# Ranking minibinder variants against a histidine-containing phosphotransfer protein

The target was a histidine-containing phosphotransfer protein from rosids. Its site was a mostly helical surface where hydrophobic side chains and a pair of glycines lay among polar and charged residues.

Target sequence: MANKEVTIEQLFDTIRTMEEEGLLDFHFRVNYSLNKEASDPYHFAELLSNFCSDSQITIRDMISQVLEQSVNYQELEELCLKIKGGSSCLGVCRMADACGALGEAVDERSKEKCVEAVEAIKTEYLRVQDKINNIVRVMSTGEENRLS

Starting 85-residue minibinder: SKITDYATLLISKYKGFDKDKVRKDFEKAVNNIKNSDEDPDKLFGAEASKLLDELIKDDDIDVDEDDKRYLRDVIRYFLYLVINH

Structure prediction before any mutation:
């Protein structure tokens, strides 16, 4: 059984390392702090888990759309805004920036730029996916204020 | 909902909006989406923008363009979560 003090230290080391690599901005810690202030059993781990699940599905749909012979730019914009919302909110800043680039590519109606931007979104998601899942796992096993 | 409670807390603390107003306007946006015949995916953005405009108008809070973009993203995201979870 892992020591709770060591587990919490490992959690903050992961967050700090991600911030140092530029993968997270300050909005991530804002959300973490709010989780401790909530009077009801809302859980930041659940928010992160939903973000990962939604992102994986949405990125798959983005890839499918940009590979079409005729791109539906309205559909691609809706998918873009879906991921941008979660990534901006949670401070997953490189993903949010990549979504901004996709938004610009959609405005230009440039299939080539859309393909590049979707690939960037996928790349940045894959850079954070395992680390966020580890954060969720640690918070779920060592959560002091977490209960349904 | 628990998602609504969290969204209210985050939005109100970010710029000091009135928590009761944020909750009321957020629940109104959720109801507008639920009562519409249109695909929710087409409504999240419009409802988020309308909600933010009402918050800014009522409280006379100085919000720059970067903060407006962030708040629209946040509101859209939580509207999506409430509707789909």
């Amino acid at each position: 059984m892992a020591n709770k003090e060591v587990t919490i230290e490992q959690l903050f080391d992961t967050i700090r390392t991600m911030e140092e690599e530029g993968l997270l901005d300050f909005h991530f810690r804002v959300n973490y702090s709010l989780n401790k202030e909530a009077s009801d059993p809302y859980h930041f781990a659940e928010l992160l888990s939903n973000f990962c699940s939604d992102s994986q599905i949405t990125i798959r749909d983005m890839i499918s759309q940009v590979l079409e012979q005729s791109v539906n730019y309205q559909e691609l914009e809706e998918l873009c805004l879906k991921i941008k919302g979660g990534s901006s909110c949670l401070g997953v800043c490189r993903m949010a920036d990549a979504c901004g680039a996709l938004g610009e590519a959609v405005d230009e109606r440039s299939k080539e730029k859309c393909v590049e931007a979707v690939e960037a979104i996928k790349t940045e998601y894959l850079r954070v996916q395992d680390k966020i899942n580890n954060i969720v796992r640690v918070m779920s096993t060592g959560e002091e204020n977490r209960l349904s | 909902s628990k998602i609504t409670d969290y969204a209210t807390l985050l939005i109100s603390k970010y710029k000091g909006f009135d928590k009761d107003k944020v909750r009321k306007d957020f629940e109104k946006a959720v109801n507008n989406i639920k009562n519409s015949d249109e695909d929710p995916d087409k409504l999240f953005g419009a409802e988020a923008s309308k909600l933010l405009d009402e918050l800014i108008k009522d409280d006379d809070i100085d919000v720059d363009e970067d903060d407006k973009r962030y708040l629209r993203d946040v509101i859209r995201y939580f509207l999506y979560l409430v509707i789909n979870h």

All structures and binding effects here were computed, not measured. Each mutant was made from the best design so far and compared with it.

## Helix 4 and the start of helix 1

With Leu81Ser in binder helix 4, recognition of the target was predicted to continue unaltered. The leucine had only grazed target Leu47, Asn50 and Asp54, and the serine made no lasting contact, so there was probably little to lose. Leucine stayed.

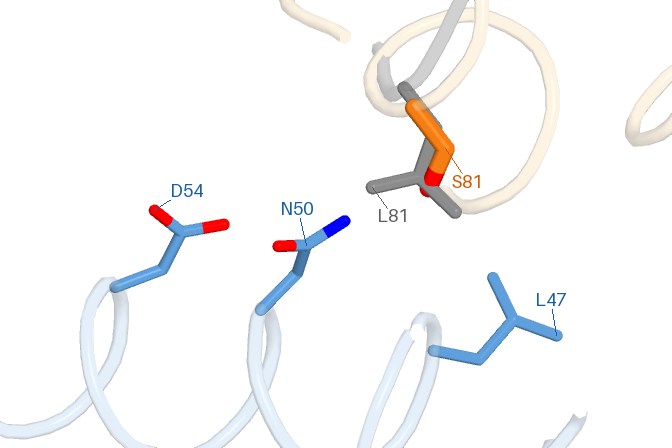
Leu81Ser beside target Leu47, Asn50 and Asp54, with the old side chain in gray, the new one in orange and target residues in blue. Throughout, dashed lines are the polar contacts of just the one model drawn; the text follows the consensus of the predictions, so the two can differ.

Bearing Tyr77Trp, also in helix 4, the binder was predicted to bind more strongly. The tyrosine had lain against target Leu47, Gly85, Gly86 and Cys89, and tryptophan added Phe51 and Leu90. Glycines leave room for a flat ring, and the larger indole's reach may have helped in this background, even though binder Tyr70 and Asp73 lost hydrogen bonds. Trp77 was carried forward.

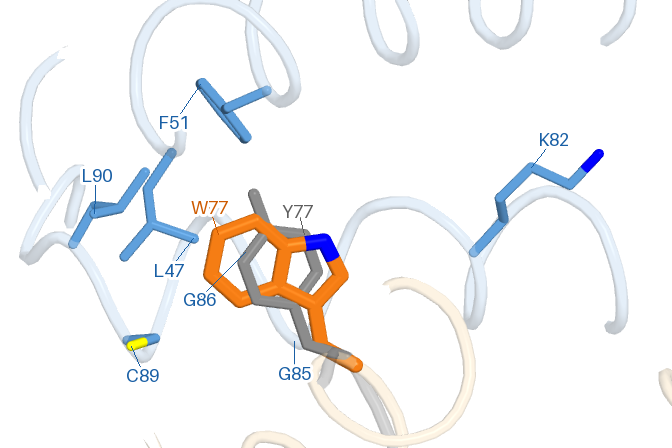
Tyr77Trp with target Leu47, Phe51, Gly85, Gly86, Cys89 and Leu90.

Introducing Ile3His in helix 1 gave an improvement in predicted binding. Isoleucine had found no stable partner, whereas histidine rested against target His43 and hydrogen-bonded to it, a pairing that suits a polar ring and plausibly explained the gain. The hydrogen bonds from binder Tyr70 and Asp73 also returned. His3 was kept.

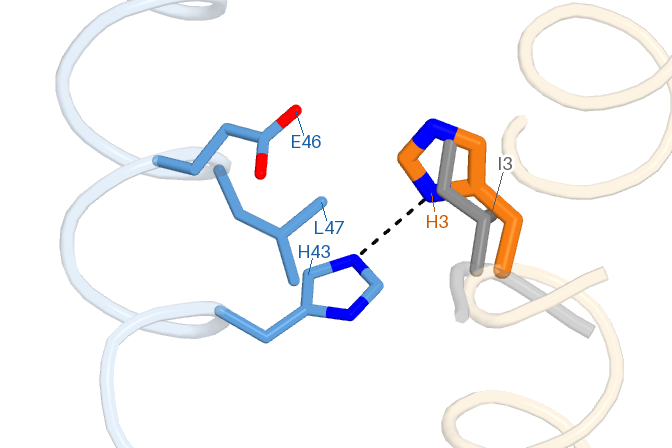
Ile3His near target His43, Glu46 and Leu47.

For the Tyr80Lys mutant in helix 4, computed affinity held steady. The ring had leaned on target Lys82, which the new lysine only brushed. Neither the reduced packing nor the neighboring like charge seemed to matter much, and tyrosine remained.

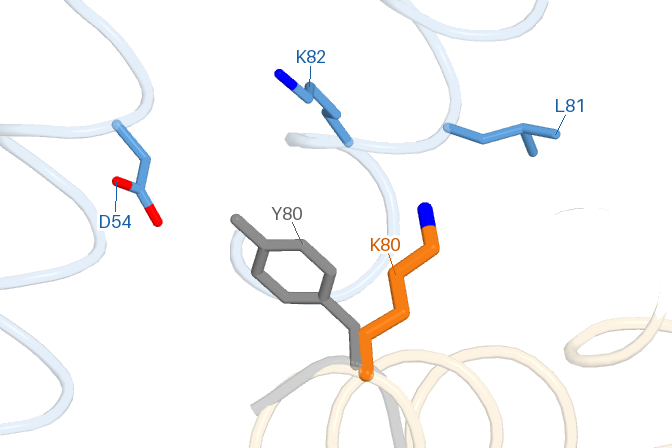
Tyr80Lys beside target Asp54, Leu81 and Lys82.

## Further along helix 1

With Tyr14Met, recognition was predicted to deteriorate. The tyrosine had sat against target Phe26 and His27, and methionine held on to neither. The binder also shifted: it gained some contacts, but its Lys2 lost a salt bridge to target Asp40 and its His3 lost the hydrogen bond to target His43. An aromatic ring here may have helped seat the whole helix, and Tyr14 stayed.

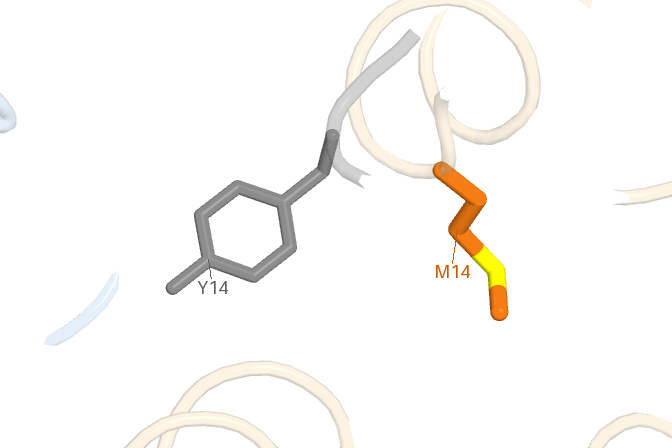
Tyr14Met with the old binder superimposed on the new pose and no target residue near enough to draw.

Carrying Leu10Arg, the binder bound with unchanged strength in the prediction. Leucine had touched target Leu34. Arginine kept that contact, reached target Val30 and Cys89, and hydrogen-bonded to His27, Asn31 and the Cys89 backbone. Binder Tyr70 lost its hold on that cysteine, however, and this exchange or the cost of burying a charge may have offset the gains. Leucine was retained.

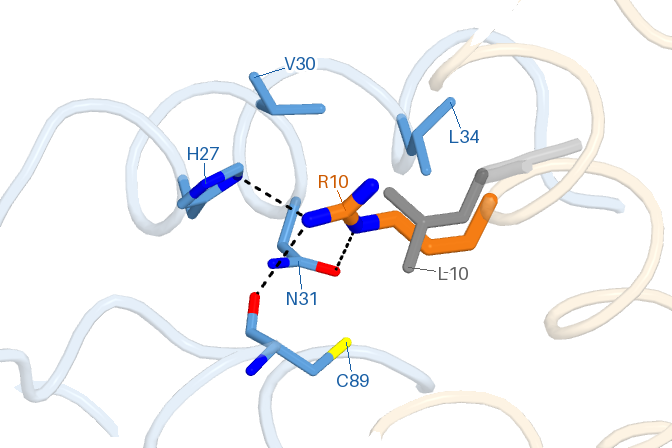
Leu10Arg among target His27, Val30, Asn31, Leu34 and Cys89.

## The charged rim

Introducing Tyr80Gly/Leu81Ile in helix 4 produced no shift in modelled binding. Glycine gave up the ring's contact with target Lys82, while isoleucine skimmed target Leu47 as leucine had. The pair was not adopted, but together with the earlier single mutations it suggested that both positions were tolerant.

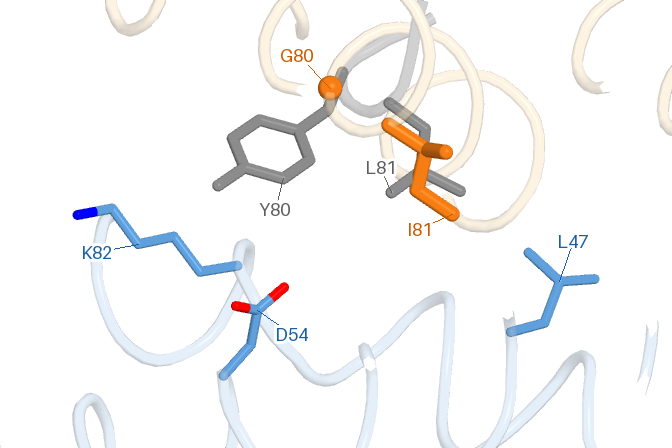
Tyr80Gly/Leu81Ile near target Leu47, Asp54 and Lys82.

For the Lys2Met mutant in helix 1, predicted affinity stayed level. Lysine had formed salt bridges with target Asp40 and Glu46 and lain against His43, while methionine only touched Asp40. Exposed salt bridges often contribute little because water competes for the charges, which may have applied here. Lys2 stayed.

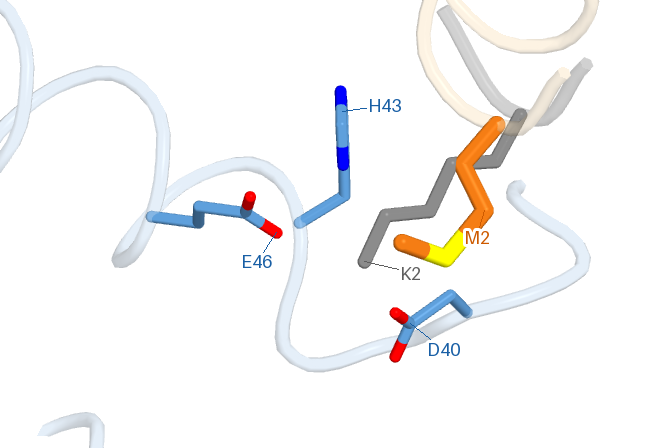
Lys2Met beside target Asp40, His43 and Glu46.

With Arg76Lys in helix 4, recognition was expected to remain as it was. Lysine kept the positive charge but made only glancing contact with target Leu81, where arginine had rested. New contacts elsewhere, including a salt bridge from binder Asp41 to target Lys82, brought no evident benefit, and arginine remained.

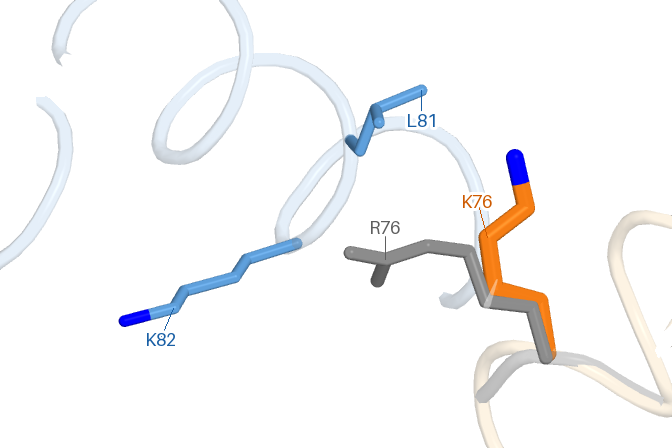
Arg76Lys next to target Leu81 and Lys82.

## The hydrophobic center and its surroundings

Bearing the reversal Trp77Tyr, the binder was predicted to bind about as strongly as before. Tyrosine still covered target Gly85, Gly86 and Cys89 but lost Leu47 and Leu90. The contacts did not explain why undoing an earlier gain cost so little. Tryptophan's advantage may have depended on the background, which now included binder His3. Trp77 stayed.

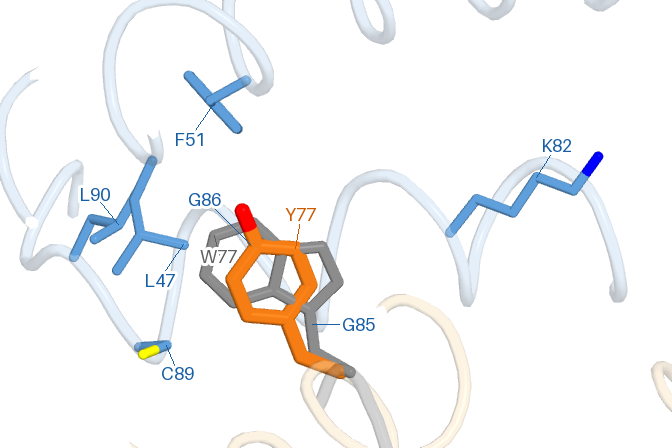
Trp77Tyr with target Leu47, Gly85, Gly86, Cys89 and Leu90.

Introducing Tyr6Trp in helix 1 brought an improvement in computed binding. Tyrosine had hydrogen-bonded to the side chain and backbone of target Asn31 and contacted Leu34, Ala38, His43 and Leu47. Tryptophan lost the backbone bond, kept the rest, and added packing against target Asn31, Asn35 and Phe44. The indole probably filled this partly polar pocket more fully while still offering a hydrogen-bond donor. Trp6 joined the best design so far.

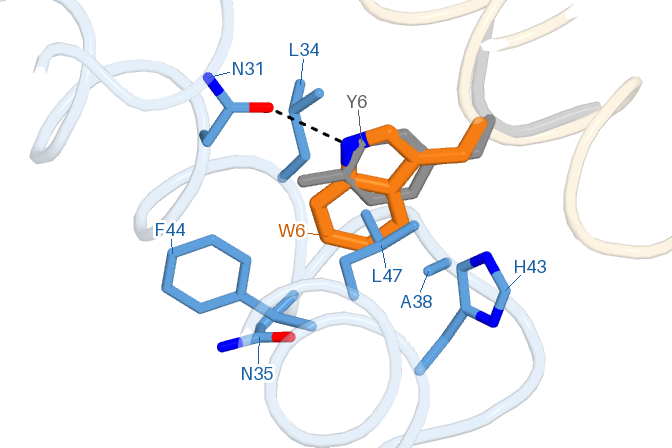
Tyr6Trp among target Asn31, Leu34, Asn35, Ala38, His43, Phe44 and Leu47.

For the Asp73Tyr mutant in helix 4, modelled affinity held steady. Aspartate had made a salt bridge with target Lys84 and a hydrogen bond to Ser88, whereas tyrosine lay across those residues and Gly85. Packing apparently replaced the polar contacts at about equal value, and Asp73 was retained.

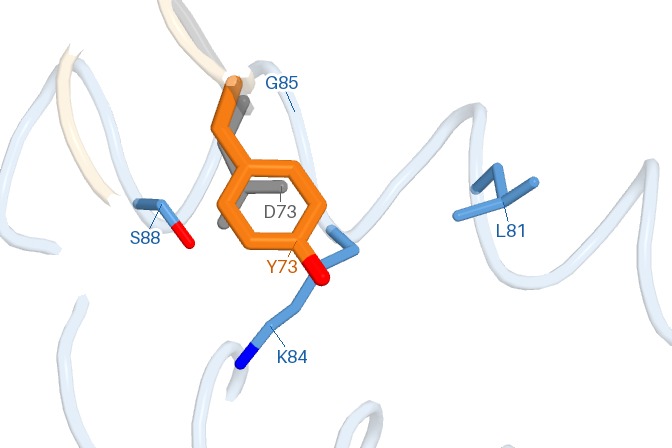
Asp73Tyr beside target Leu81, Lys84, Gly85 and Ser88.

## The target-facing side of helix 1

With Leu10Val, predicted recognition continued unaltered. The smaller side chain left target Asn31 and Leu34 and met Cys89 instead. Since leucine, arginine and valine all fared alike, this position seemed to have no strong preference. Leucine stayed.

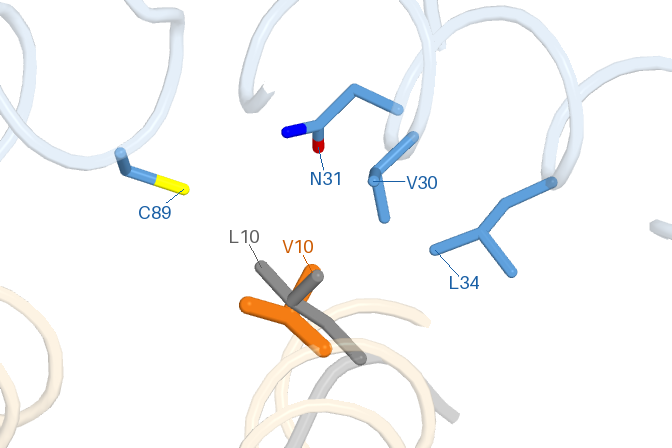
Leu10Val near target Val30, Asn31, Leu34 and Cys89.

Carrying Lys13His, the binder kept about the same computed binding strength. Lysine's hydrogen bond to target Ser33 and salt bridge to Glu37 gave way to histidine resting on target Val30. Binder Lys19 took over the salt bridge, which may have compensated. The mutation was set aside.

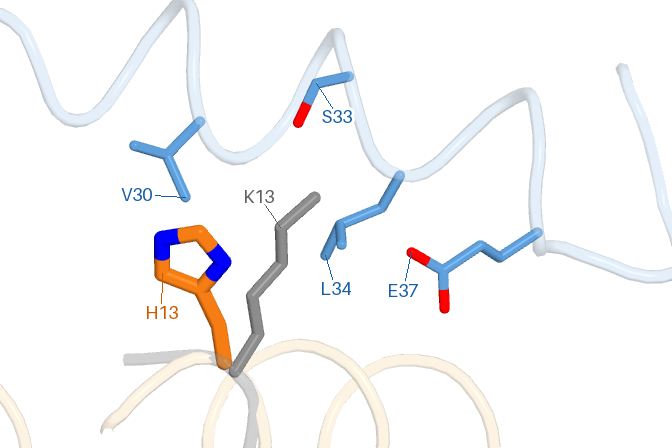
Lys13His with target Val30, Ser33, Leu34 and Glu37.

Introducing His3Ser gave no shift in predicted binding. Serine lost the packing against target His43 but preserved the hydrogen bond. Given that isoleucine had ranked below histidine, that bond probably mattered more than the ring. His3 remained.

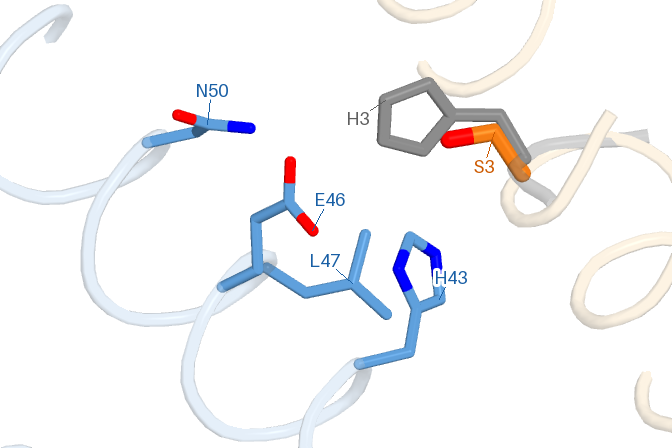
His3Ser near target His43, Glu46, Leu47 and Asn50.

## A binder loop and the middle of helix 4

For the Asp59Ser/Val74Ser mutant, predicted affinity improved. Binder position 59, in a loop, had no persistent target contact before or after, and Ser74 in helix 4 touched target Cys89 as valine had. Elsewhere, binder Tyr14 gained a hydrogen bond to target His27, and binder Leu10 lost contact with target Asn31. These small changes did not clearly explain the result, and neither mutation was tested alone. Both were carried forward.

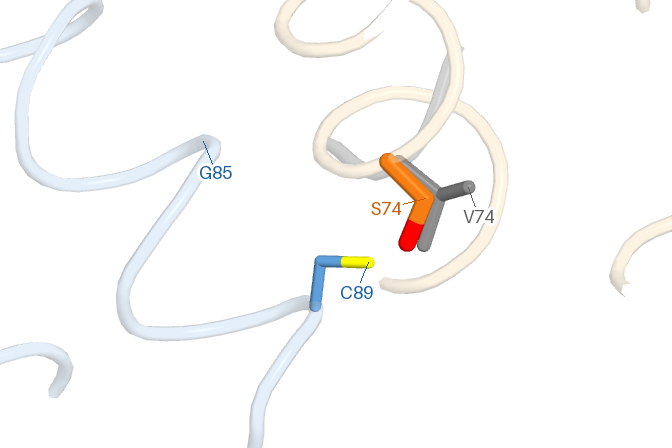
Val74Ser beside target Gly85 and Cys89.

## The whole interface

The best design overall carried Ile3His/Tyr6Trp/Asp59Ser/Val74Ser/Tyr77Trp. It ranked far above the start in the predictions, and its interface was modelled with confidence.

Final sequence: SKHTDWATLLISKYKGFDKDKVRKDFEKAVNNIKNSDEDPDKLFGAEASKLLDELIKDSDIDVDEDDKRYLRDSIRWFLYLVINH

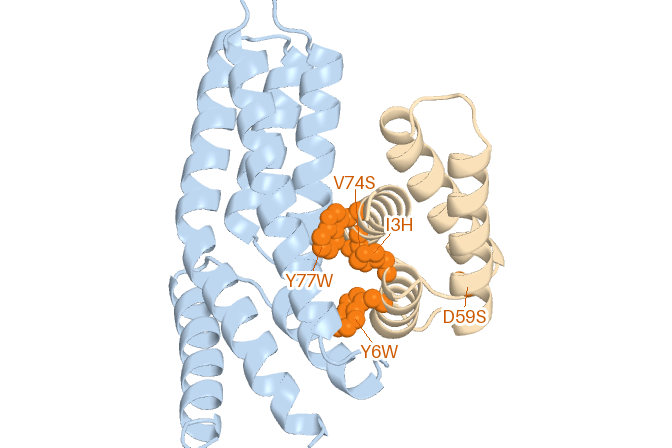
The final complex, with the target in pale blue, the binder in pale orange and side chains that differ from the start as orange spheres.

The predictions favored an interface carried by aromatic side chains on binder helices 1 and 4. Position 6 did best with tryptophan, reaching between target Asn31, Leu34 and Phe44. Position 77 suited a broad ring over target Gly85 and Gly86, though tryptophan beat tyrosine in only one of two backgrounds. Position 3 favored a hydrogen-bonding partner for target His43, and position 14 favored tyrosine beside target His27. Serines at 59 and 74 were supported only as a pair. Binder Tyr70 and Phe78 both contacted target Cys89, but their importance went untested.

Binder positions 2, 10, 13, 73, 76, 80 and 81 accepted the replacements tried without a predicted gain, even when contacts were added. The choices the predictions argued against were methionine in place of the ring at 14 and a purely hydrophobic side chain such as isoleucine at 3.